Antibody Fv recognition of a DUF5659 domain-containing protein

The target, a DUF5659 domain-containing protein from Candidatus Uhrbacteria, or possibly one domain of it: MKNEIVKNSDLGVSACWLAKGGILERLEPIDHRRVAFVFQLEDWMKADEQRFWNDTLLINAKAYFSAIKELKLRLHASSGTTL

The starting Fv: VH: EVQLVQSGGGLVQPGRSLRLSCTASGFTFSESEMSWVRQAPGKGLEWVGFIRNKGDNYTTEYAASVKGRFTISRDDSKSIAYLQMNSLKTEDTAVYYCTRDTWNSSYWGQGTLVTVSS VL: DVVMTQSPLSLPVTPGEPASISCRSSQSLLDEFDFNLLDWYLQKPGQSPQLLIYLSSRRSSGVPDRFSGSGSGTDFTLKISRVEAEDVGVYYCMQAIDESSYTFGPGTKVDIK

The predicted pose of the binder on its target:
Amino acid sequence: MKNEIVKNSDLGVSACWLAKGGILERLEPIDHRRVAFVFQLEDWMKADEQRFWNDTLLINAKAYFSAIKELKLRLHASSGTTL
Amino acid sequence: EVQLVQSGGGLVQPGRSLRLSCTASGFTFSESEMSWVRQAPGKGLEWVGFIRNKGDNYTTEYAASVKGRFTISRDDSKSIAYLQMNSLKTEDTAVYYCTRDTWNSSYWGQGTLVTVSS
Amino acid sequence: DVVMTQSPLSLPVTPGEPASISCRSSQSLLDEFDFNLLDWYLQKPGQSPQLLIYLSSRRSSGVPDRFSGSGSGTDFTLKISRVEAEDVGVYYCMQAIDESSYTFGPGTKVDIK
């Protein structure tokens, strides 16, 4: 399953994946309120998700802040586009 | 074309049970969240609950007024959502709608009247 | 639960004139993504409800541009720029910030004078 993806609707985890160089493929609407962030699956992503929820994830603060802003920007832009 | 066709309503006595069905077509049912909303005669809309898809482990939520008495379930192989209503009370009398949201729309069934009366 | 109120509860209108409906919530509807999770629905006589506006200001598919939504936090407005006869019915706002207890406003009945 070479081209596997991983999805997450949580802003925090998704921003961590983006900040660490994860490749965001697309935004996938769940309903008119929620979106899933779709990433190319990489081996470190599931472990970092666990670290995030266990309060043990270390991340570059500026990279994380920039990732949050980028995800929000993409969300607001895509919600205005008919797909 | 998306369709939600409802069945299963009727007149029942207080304390009895009734199961409503909502048959879906025109979309990938197994990937969708399904909701129930009711409207008492001459009154406003009241959310009843929802059921998430398999990817979210079929989790459910219920309004406080029905929690413990109503159960939402689904059969993805048949594309049917169910509302099991137990211990019915007269205040449960309403038209019941099943609903499905998309990214920019909302689809509602035609409504099914449930009357709970002695 | 998040309590939703609407004003007015009854709104007689004249076709061709503007109309405005207010909705207020007991808690902020702003989510972590900076969206206001507020829907507007219309239930025309004898019909199932239909979605008009989502995320406080986005028009649902097929909704005419005479309908617009605005507001933020706890205070929201639905506007109809020029009312048409087909716009009669009951308008409901609904909050979706609390996924365990979605709630509707009491409704605003719009009818022709």
């Amino acid at each position: 399953m070479k081209n596997e993806i991983v999805k997450n609707s949580d802003l925090g985890v998704s921003a961590c994946w983006l900040a660490k160089g994860g490749i965001l493929e697309r935004l996938e609407p769940i309903d008119h309120r929620r979106v899933a962030f779709v990433f190319q699956l990489e081996d470190w992503m599931k472990a970092d998700e666990q670290r995030f929820w266990n309060d043990t994830l270390l991340i570059n603060a500026k990279a994380y802040f920039s990732a949050i802003k980028e995800l929000k920007l993409r969300l607001h832009a895509s919600s205005g586009t008919t797909l | 074309e998306v369709q939600l066709v409802q069945s299963g309503g009727g007149l029942v006595q207080p304390g009895r049970s009734l199961r409503l069905s909502c048959t879906a077509s025109g979309f990938t049912f197994s990937e969708s969240e399904m909701s129930w909303v009711r409207q008492a005669p001459g009154k406003g809309l009241e959310w009843v609950g929802f059921i998430r898809n398999k990817g979210d482990n079929y989790t459910t939520e219920y309004a406080a007024s029905v929690k413990g008495r109503f159960t939402i379930s689904r059969d993805d192989s048949k594309s049917i959502a169910y509302l099991q209503m137990n211990s019915l009370k007269t205040e449960d009398t309403a038209v019941y709608y099943c609903t499905r949201d998309t990214w920019n729309s909302s689809y509602w069934g035609q409504g099914t009247l449930v009357t709970v009366s002695s | 639960d998040v309590v939703m109120t609407q004003s007015p509860l009854s709104l007689p209108v004249t076709p061709g004139e503007p109309a405005s409906i207010s909705c207020r919530s007991s808690q902020s509807l702003l989510d972590e993504f900076d969206f206001n999770l507020l829907d507007w629905y219309l239930q025309k006589p004898g019909q199932s409800p239909q979605l008009l506006i989502y995320l406080s200001s986005r028009r649902s598919s097929g909704v005419p541009d005479r309908f617009s939504g605005s507001g933020s936090g706890t205070d929201f407005t639905l506007k109809i720029s020029r009312v048409e006869a087909e716009d009669v019915g009951v308008y409901y706002c609904m909050q979706a910030i609390d996924e365990s207890s979605y709630t509707f406003g009491p409704g605003t009945k719009v009818d022709i004078k």

Nothing here is measured: every structure and outcome is a prediction. Numbering is sequential along each chain. Binder residues carry VH or VL, and residues without a prefix belong to the target.

The site has two parts. A polar loop, I30 to R34, runs between the strand residues P29 and V35, and a helical surface presents L11, K72, L75 and H76. At the start, the third binding loop of VH, CDR-H3, meets the polar loop, while CDR-L1 covers the helical surface.

The first mutant combines VH R52->L, VH S105->D and VL F33->W, and comes out far behind the start in the prediction. No reliable binding mode emerges. VL F33 had nestled against L11, F37 and L75, where tryptophan may be too bulky, though either VH edit could also be responsible.

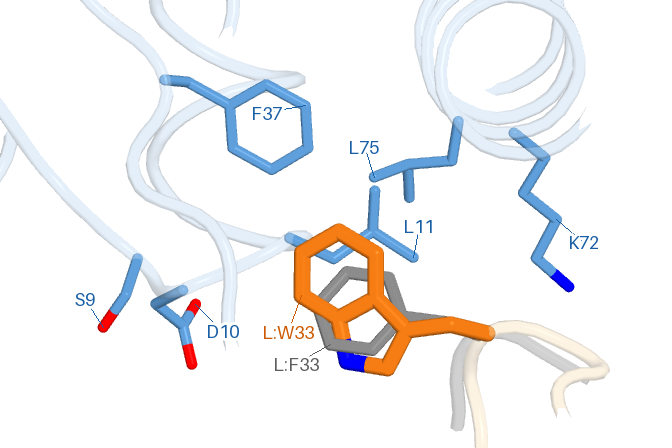
VL F33->W near L11, F37 and L75, with the old side chain gray, the new one orange and target residues blue. In every panel, a dashed line is a polar contact in that particular model; the text goes by what most predictions agree on, which may be fewer bonds.

With VH N53->R and VH W103->Y, the modelled interface improves. In CDR-H2, arginine reaches I30, whereas asparagine had no lasting partner. In CDR-H3, tyrosine keeps the contact with P29 and trades T81 for T82. Either the added reach or the smaller ring may help, and both edits are carried forward.

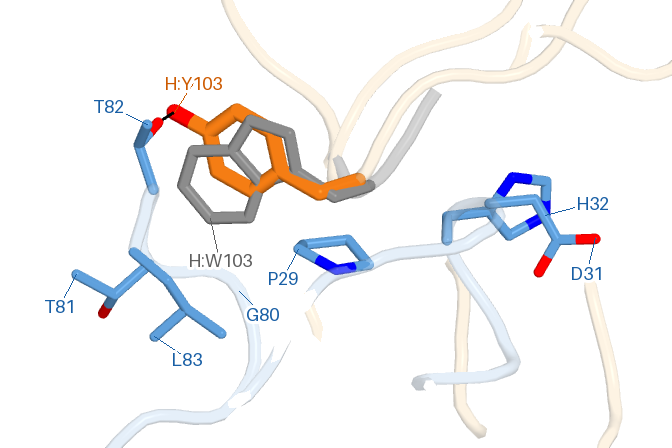
VH W103->Y beside P29, T81 and T82.

Together, VL F35->L, VL D98->T and VL Y102->M are predicted to destabilize the complex relative to the best design so far. Leucine still lies against L75 and H76 but misses S79, and VL R58 loses its hydrogen bond to the S79 backbone. The two CDR-L3 positions have little or no contact before or after. Releasing S79 may outweigh new VH contacts with E28 and I30, and the mutant is set aside.

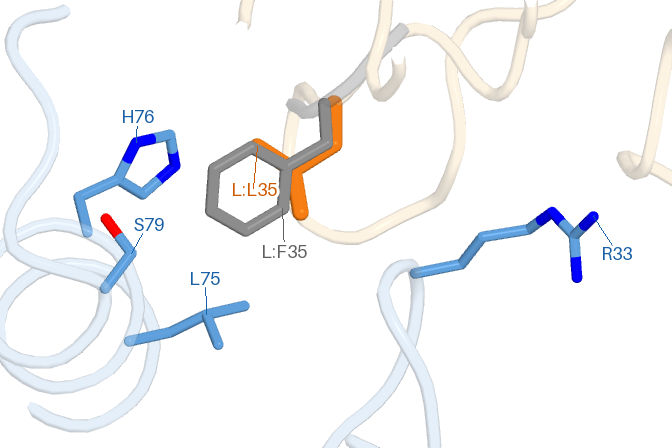
VL F35->L beside L75, H76 and S79.

The mutant with VH D101->K, VH Y103->I and VL F35->L comes out ahead in the prediction. The Fv shifts, giving up the salt bridges from VH D101 to R33 and from VH E33 to R34. The backbones of VH K101 and VH I103 now hydrogen-bond to those of H32 and D31, and VH E33 also bonds to H32. The branched isoleucine fits against nonpolar P29 and V35, while VL L35 holds L75 and H76. A closer fit to the polar loop plausibly repays the lost charge pairs. All three edits are kept.

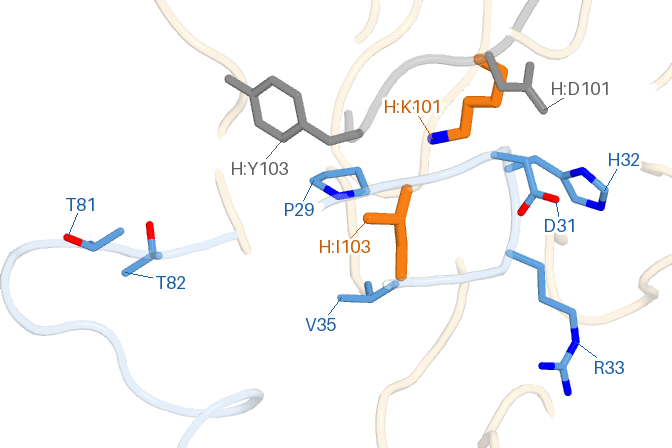
VH Y103->I and VH D101->K with P29, D31, H32, R33 and V35.

With VH T102->V, VH I103->L and VL F33->G, the modelled interface deteriorates sharply, and the Fv cannot be placed with confidence. Glycine removes the side chain that covered L11, F37 and L75, while the VH edits alter the segment paired with D31. Both parts of the site may suffer, and none of these edits is kept.

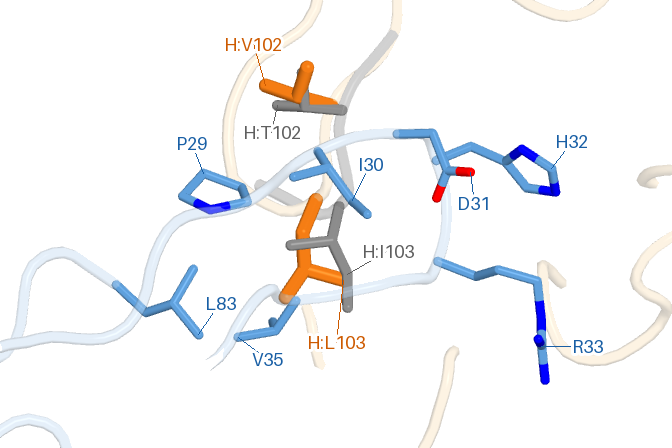
VH I103->L and VH T102->V near P29, D31, H32 and V35.

VH F50->H, VH R53->D and VL E32->Y fall far behind in the prediction and are discarded. No dependable model results, so only the old contacts offer clues. VH F50 rested on H32 and VH R53 on I30, and VL E32 made a salt bridge with R33 that neutral tyrosine cannot replace.

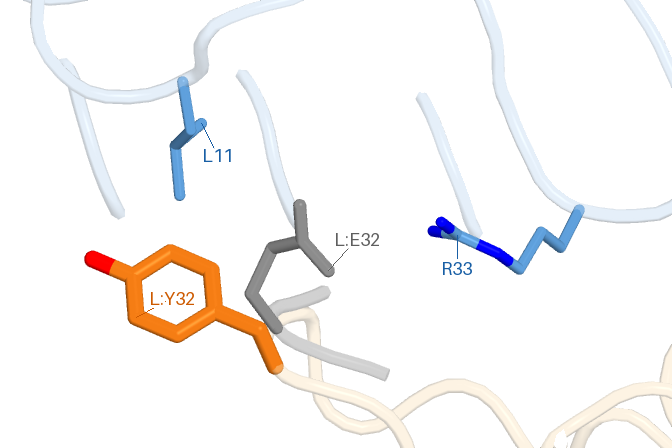
VL E32->Y with L11 and R33.

VL F33->L, VL D98->T and VL Y102->M are predicted to stabilize the complex. Leucine gives up F37 but keeps L11, L75 and the backbone hydrogen bond with H76. Threonine and methionine preserve their predecessors' contacts with H32. Elsewhere, VH I103 exchanges P29 for R33 and R34, and VL D34 adds a backbone hydrogen bond with H76, so the gain may come from how the whole interface settles. This becomes the best design so far. It now contains all three edits of the rejected third mutant, which suggests that their value depends on the surrounding sequence.

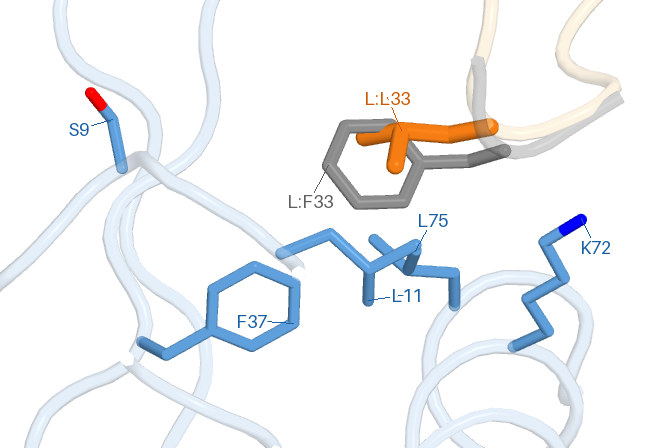
VL F33->L among L11, F37 and L75.

A mutant carrying VH R53->L, VL T98->Y and VL M102->Y comes out behind in the prediction and is dropped. Leucine still touches I30 and removes a positive charge near R34, while both VL positions keep their hold on H32. The contacts do not explain the loss.

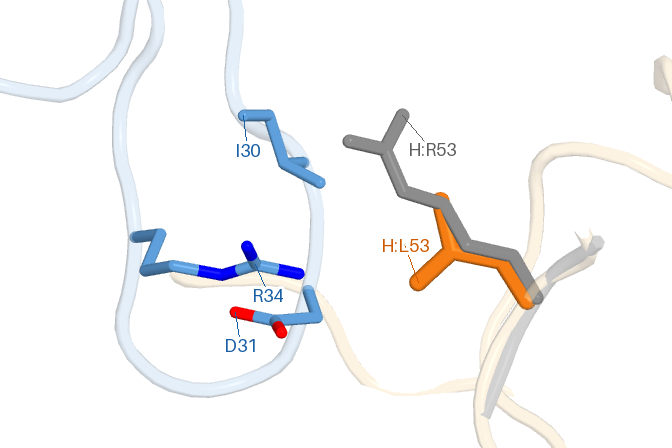
VH R53->L near I30, D31 and R34.

After VH I103->F, VL L35->I and VL S101->G, the modelled interface deteriorates. Phenylalanine reaches P29, L75 and L83 but leaves R33 and R34, and the framework residue VL Y54 loses L83. Contacts at the edited VL positions are unchanged. The ring may compete with VL Y54, so touching more hydrophobic surface need not help. The edits are not retained.

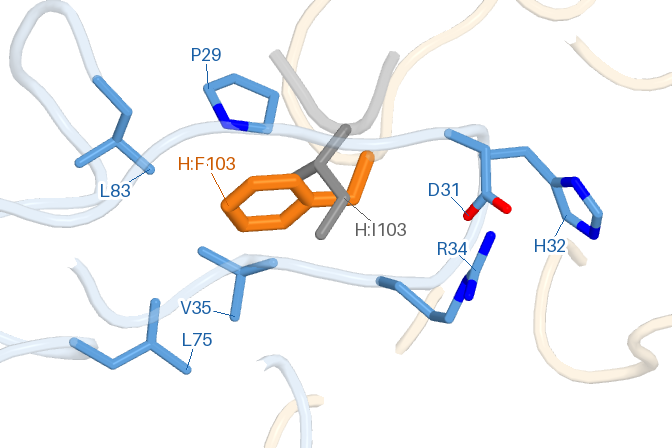
VH I103->F among P29, V35, L75 and L83.

VH E33->P, VL L33->I and VL D34->S are predicted to destabilize the complex severely and are rejected. Proline in CDR-H1 loses the hydrogen bond to H32, isoleucine misses L11, and serine cannot form the salt bridge with K72. CDR-H3 also loses contacts with H32, R33 and R34. Losses on both parts of the site probably add up.

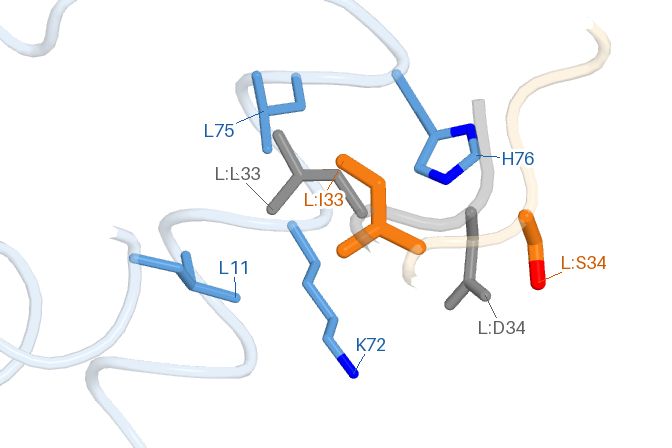
VL L33->I and VL D34->S with L11, K72, L75 and H76.

The combination of VH D56->R, VL L37->V and VL A96->H ends far behind the best design so far in the prediction, with no trustworthy bound arrangement. VH D56 had formed a salt bridge with R34, which arginine would be expected to repel. Shortening VL L37, which lay against R33, or enlarging VL A96 near H32 could also contribute.

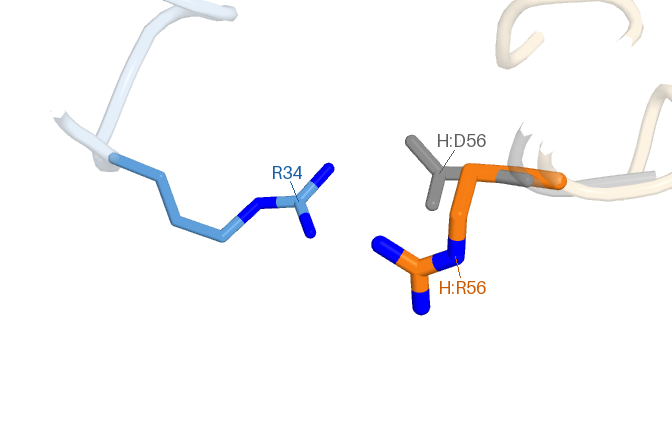
VH D56->R near R34, with the mutant laid onto the earlier design's pose.

With VH E33->L, VH D56->Q and VL Y54->M, the modelled interface deteriorates greatly and the placement of the Fv becomes uncertain. Each edit removes a polar group that had a partner: the carboxylates facing H32 and R34, and the hydroxyl bonded to the L83 backbone. Their individual costs cannot be separated, and all are dropped.

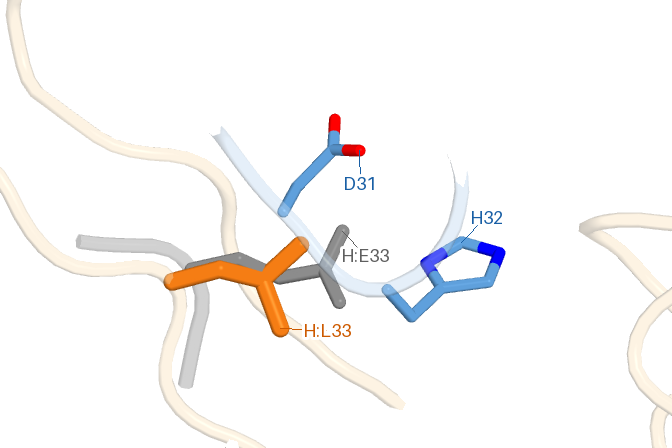
VH E33->L near D31 and H32, with the mutant laid onto the earlier design's pose.

VH N57->G with VL S100->E leaves the prediction about level. Neither position, in CDR-H2 and CDR-L3 respectively, engages the target steadily before or after, which may explain the tolerance. The best design so far stands.

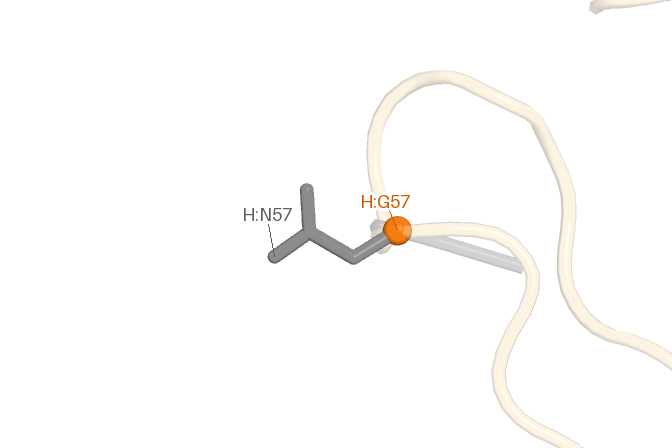
VH N57->G, with no target residue close enough to draw.

VH E33->Q, VL D34->Y and VL E99->D are predicted to destabilize the complex and are not adopted. Glutamine keeps the hydrogen bond to H32 and removes a negative charge near D31. However, tyrosine forfeits the K72 salt bridge, the shorter aspartate only grazes R33, and VH K101 loses its backbone bond to H32. These losses seem to exceed any relief of repulsion.

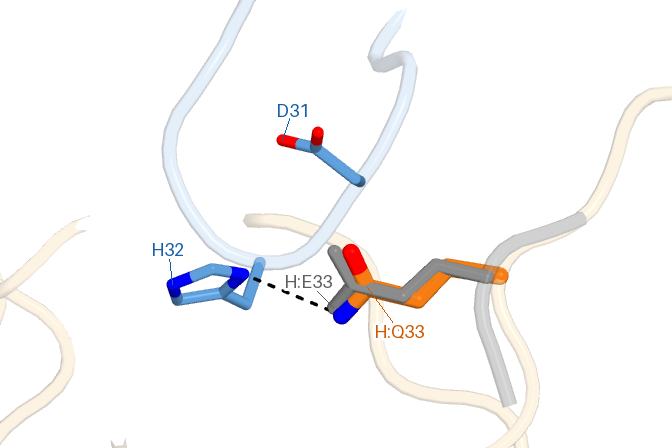
VH E33->Q beside D31 and H32.

The mutant with VH R53->K, VL L35->D and VL Y54->W comes out behind in the prediction and is set aside. Lysine scarcely reaches I30, aspartate bonds to H76 but abandons nonpolar L75, and tryptophan lies on L75, H76 and S78 instead of L83. The Fv shifts, losing the R34 salt bridge and the CDR-H3 backbone bonds to D31 and H32. The new contacts apparently do not compensate.

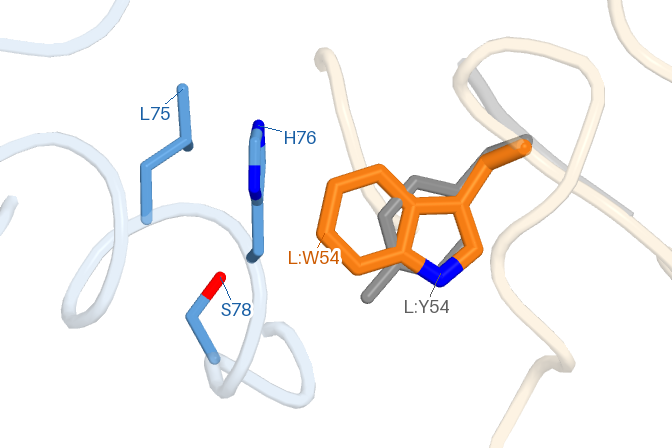
VL Y54->W with L75, H76 and S78, the old binder laid onto the new pose.

VH F50->Y and VL D31->S make no appreciable difference to the prediction and are not carried forward. Tyrosine rests on H32 as phenylalanine did, suggesting room for a hydroxyl, and serine remains at the fringe of R33. Gains and losses elsewhere appear to cancel.

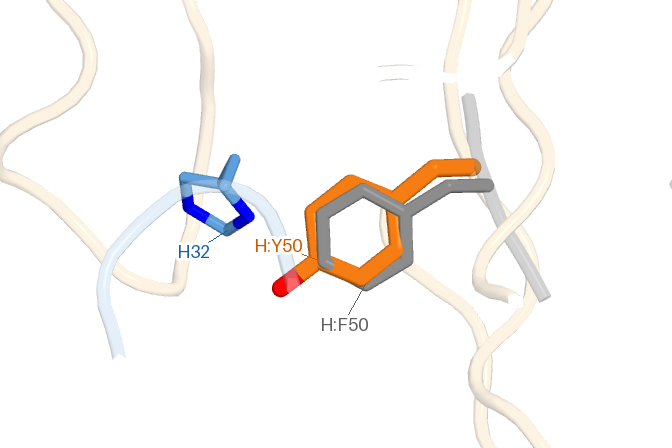
VH F50->Y beside H32.

With VH N104->R and VL T98->K, the modelled interface deteriorates, and neither edit is kept. Arginine gains contact with P29 and lysine retains the backbone hydrogen bond with H32, but VL L37 parts from R33. Extra positive charge may be unwelcome near a loop bearing R33 and R34, although the contacts show no direct repulsion.

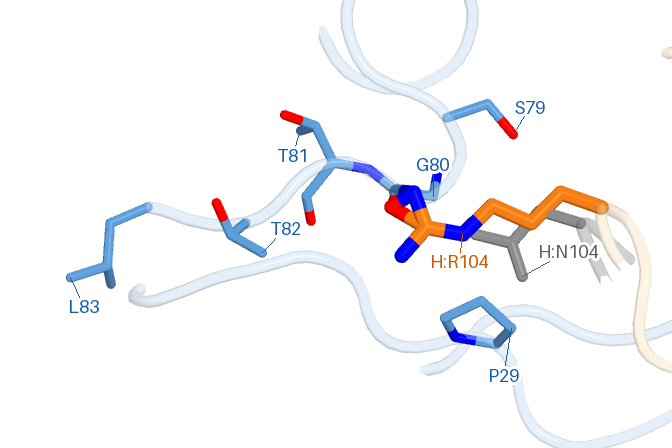
VH N104->R near P29, T82 and L83.

VL R58->P and VL A96->P are predicted to destabilize the complex strongly. VL R58, in CDR-L2, had donated hydrogen bonds to the backbones of L75 and L83. Proline has no donor and instead touches S79 and G80. VL P96 meets H32, while VH I103 and VL L37 both lose R33. Lost bonds and constrained backbones may both contribute.

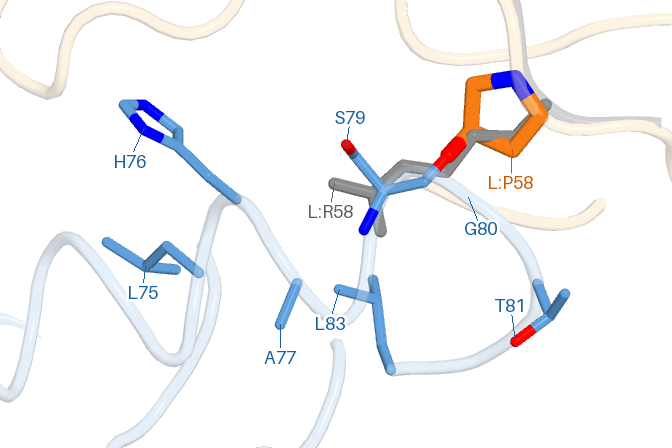
VL R58->P near L75, S79, G80 and L83.

The best design overall is the seventh mutant, which comes out far ahead of the start in the prediction and has a confidently modelled interface. It carries VH N53->R, VH D101->K, VH W103->I, VL F33->L, VL F35->L, VL D98->T and VL Y102->M.

Its sequence: VH: EVQLVQSGGGLVQPGRSLRLSCTASGFTFSESEMSWVRQAPGKGLEWVGFIRRKGDNYTTEYAASVKGRFTISRDDSKSIAYLQMNSLKTEDTAVYYCTRKTINSSYWGQGTLVTVSS VL: DVVMTQSPLSLPVTPGEPASISCRSSQSLLDELDLNLLDWYLQKPGQSPQLLIYLSSRRSSGVPDRFSGSGSGTDFTLKISRVEAEDVGVYYCMQAITESSMTFGPGTKVDIK

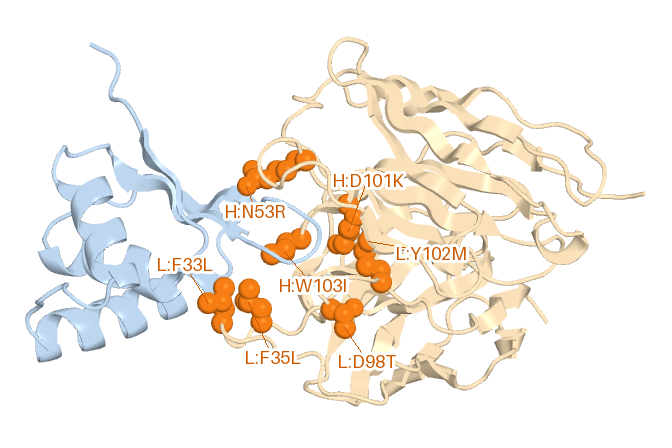
The whole final complex, target pale blue and binder pale orange, with side chains that differ from the start as orange spheres.

Because the edits come in groups, preferences at single positions remain inferences. At the polar loop, the predictions favor backbone pairing from VH K101 and VH I103 to H32 and D31, with isoleucine rather than an aromatic ring at VH 103. They favor surrounding H32 with a hydrogen-bonding side chain at VH 33 and an aromatic one at VH 50, reaching I30 with VH R53, and meeting R33 and R34 with the acids VL E32 and VH D56.

On the helical surface, the predictions favor leucines at VL 33 and VL 35 to cover L11, L75 and H76, an acid at VL 34 for K72, and the donors VL Y54 and VL R58 for the target backbone at L83 and L75. They disfavor combinations that remove these acids or donors, put glycine or tryptophan at VL 33, or introduce proline into the contacting loops.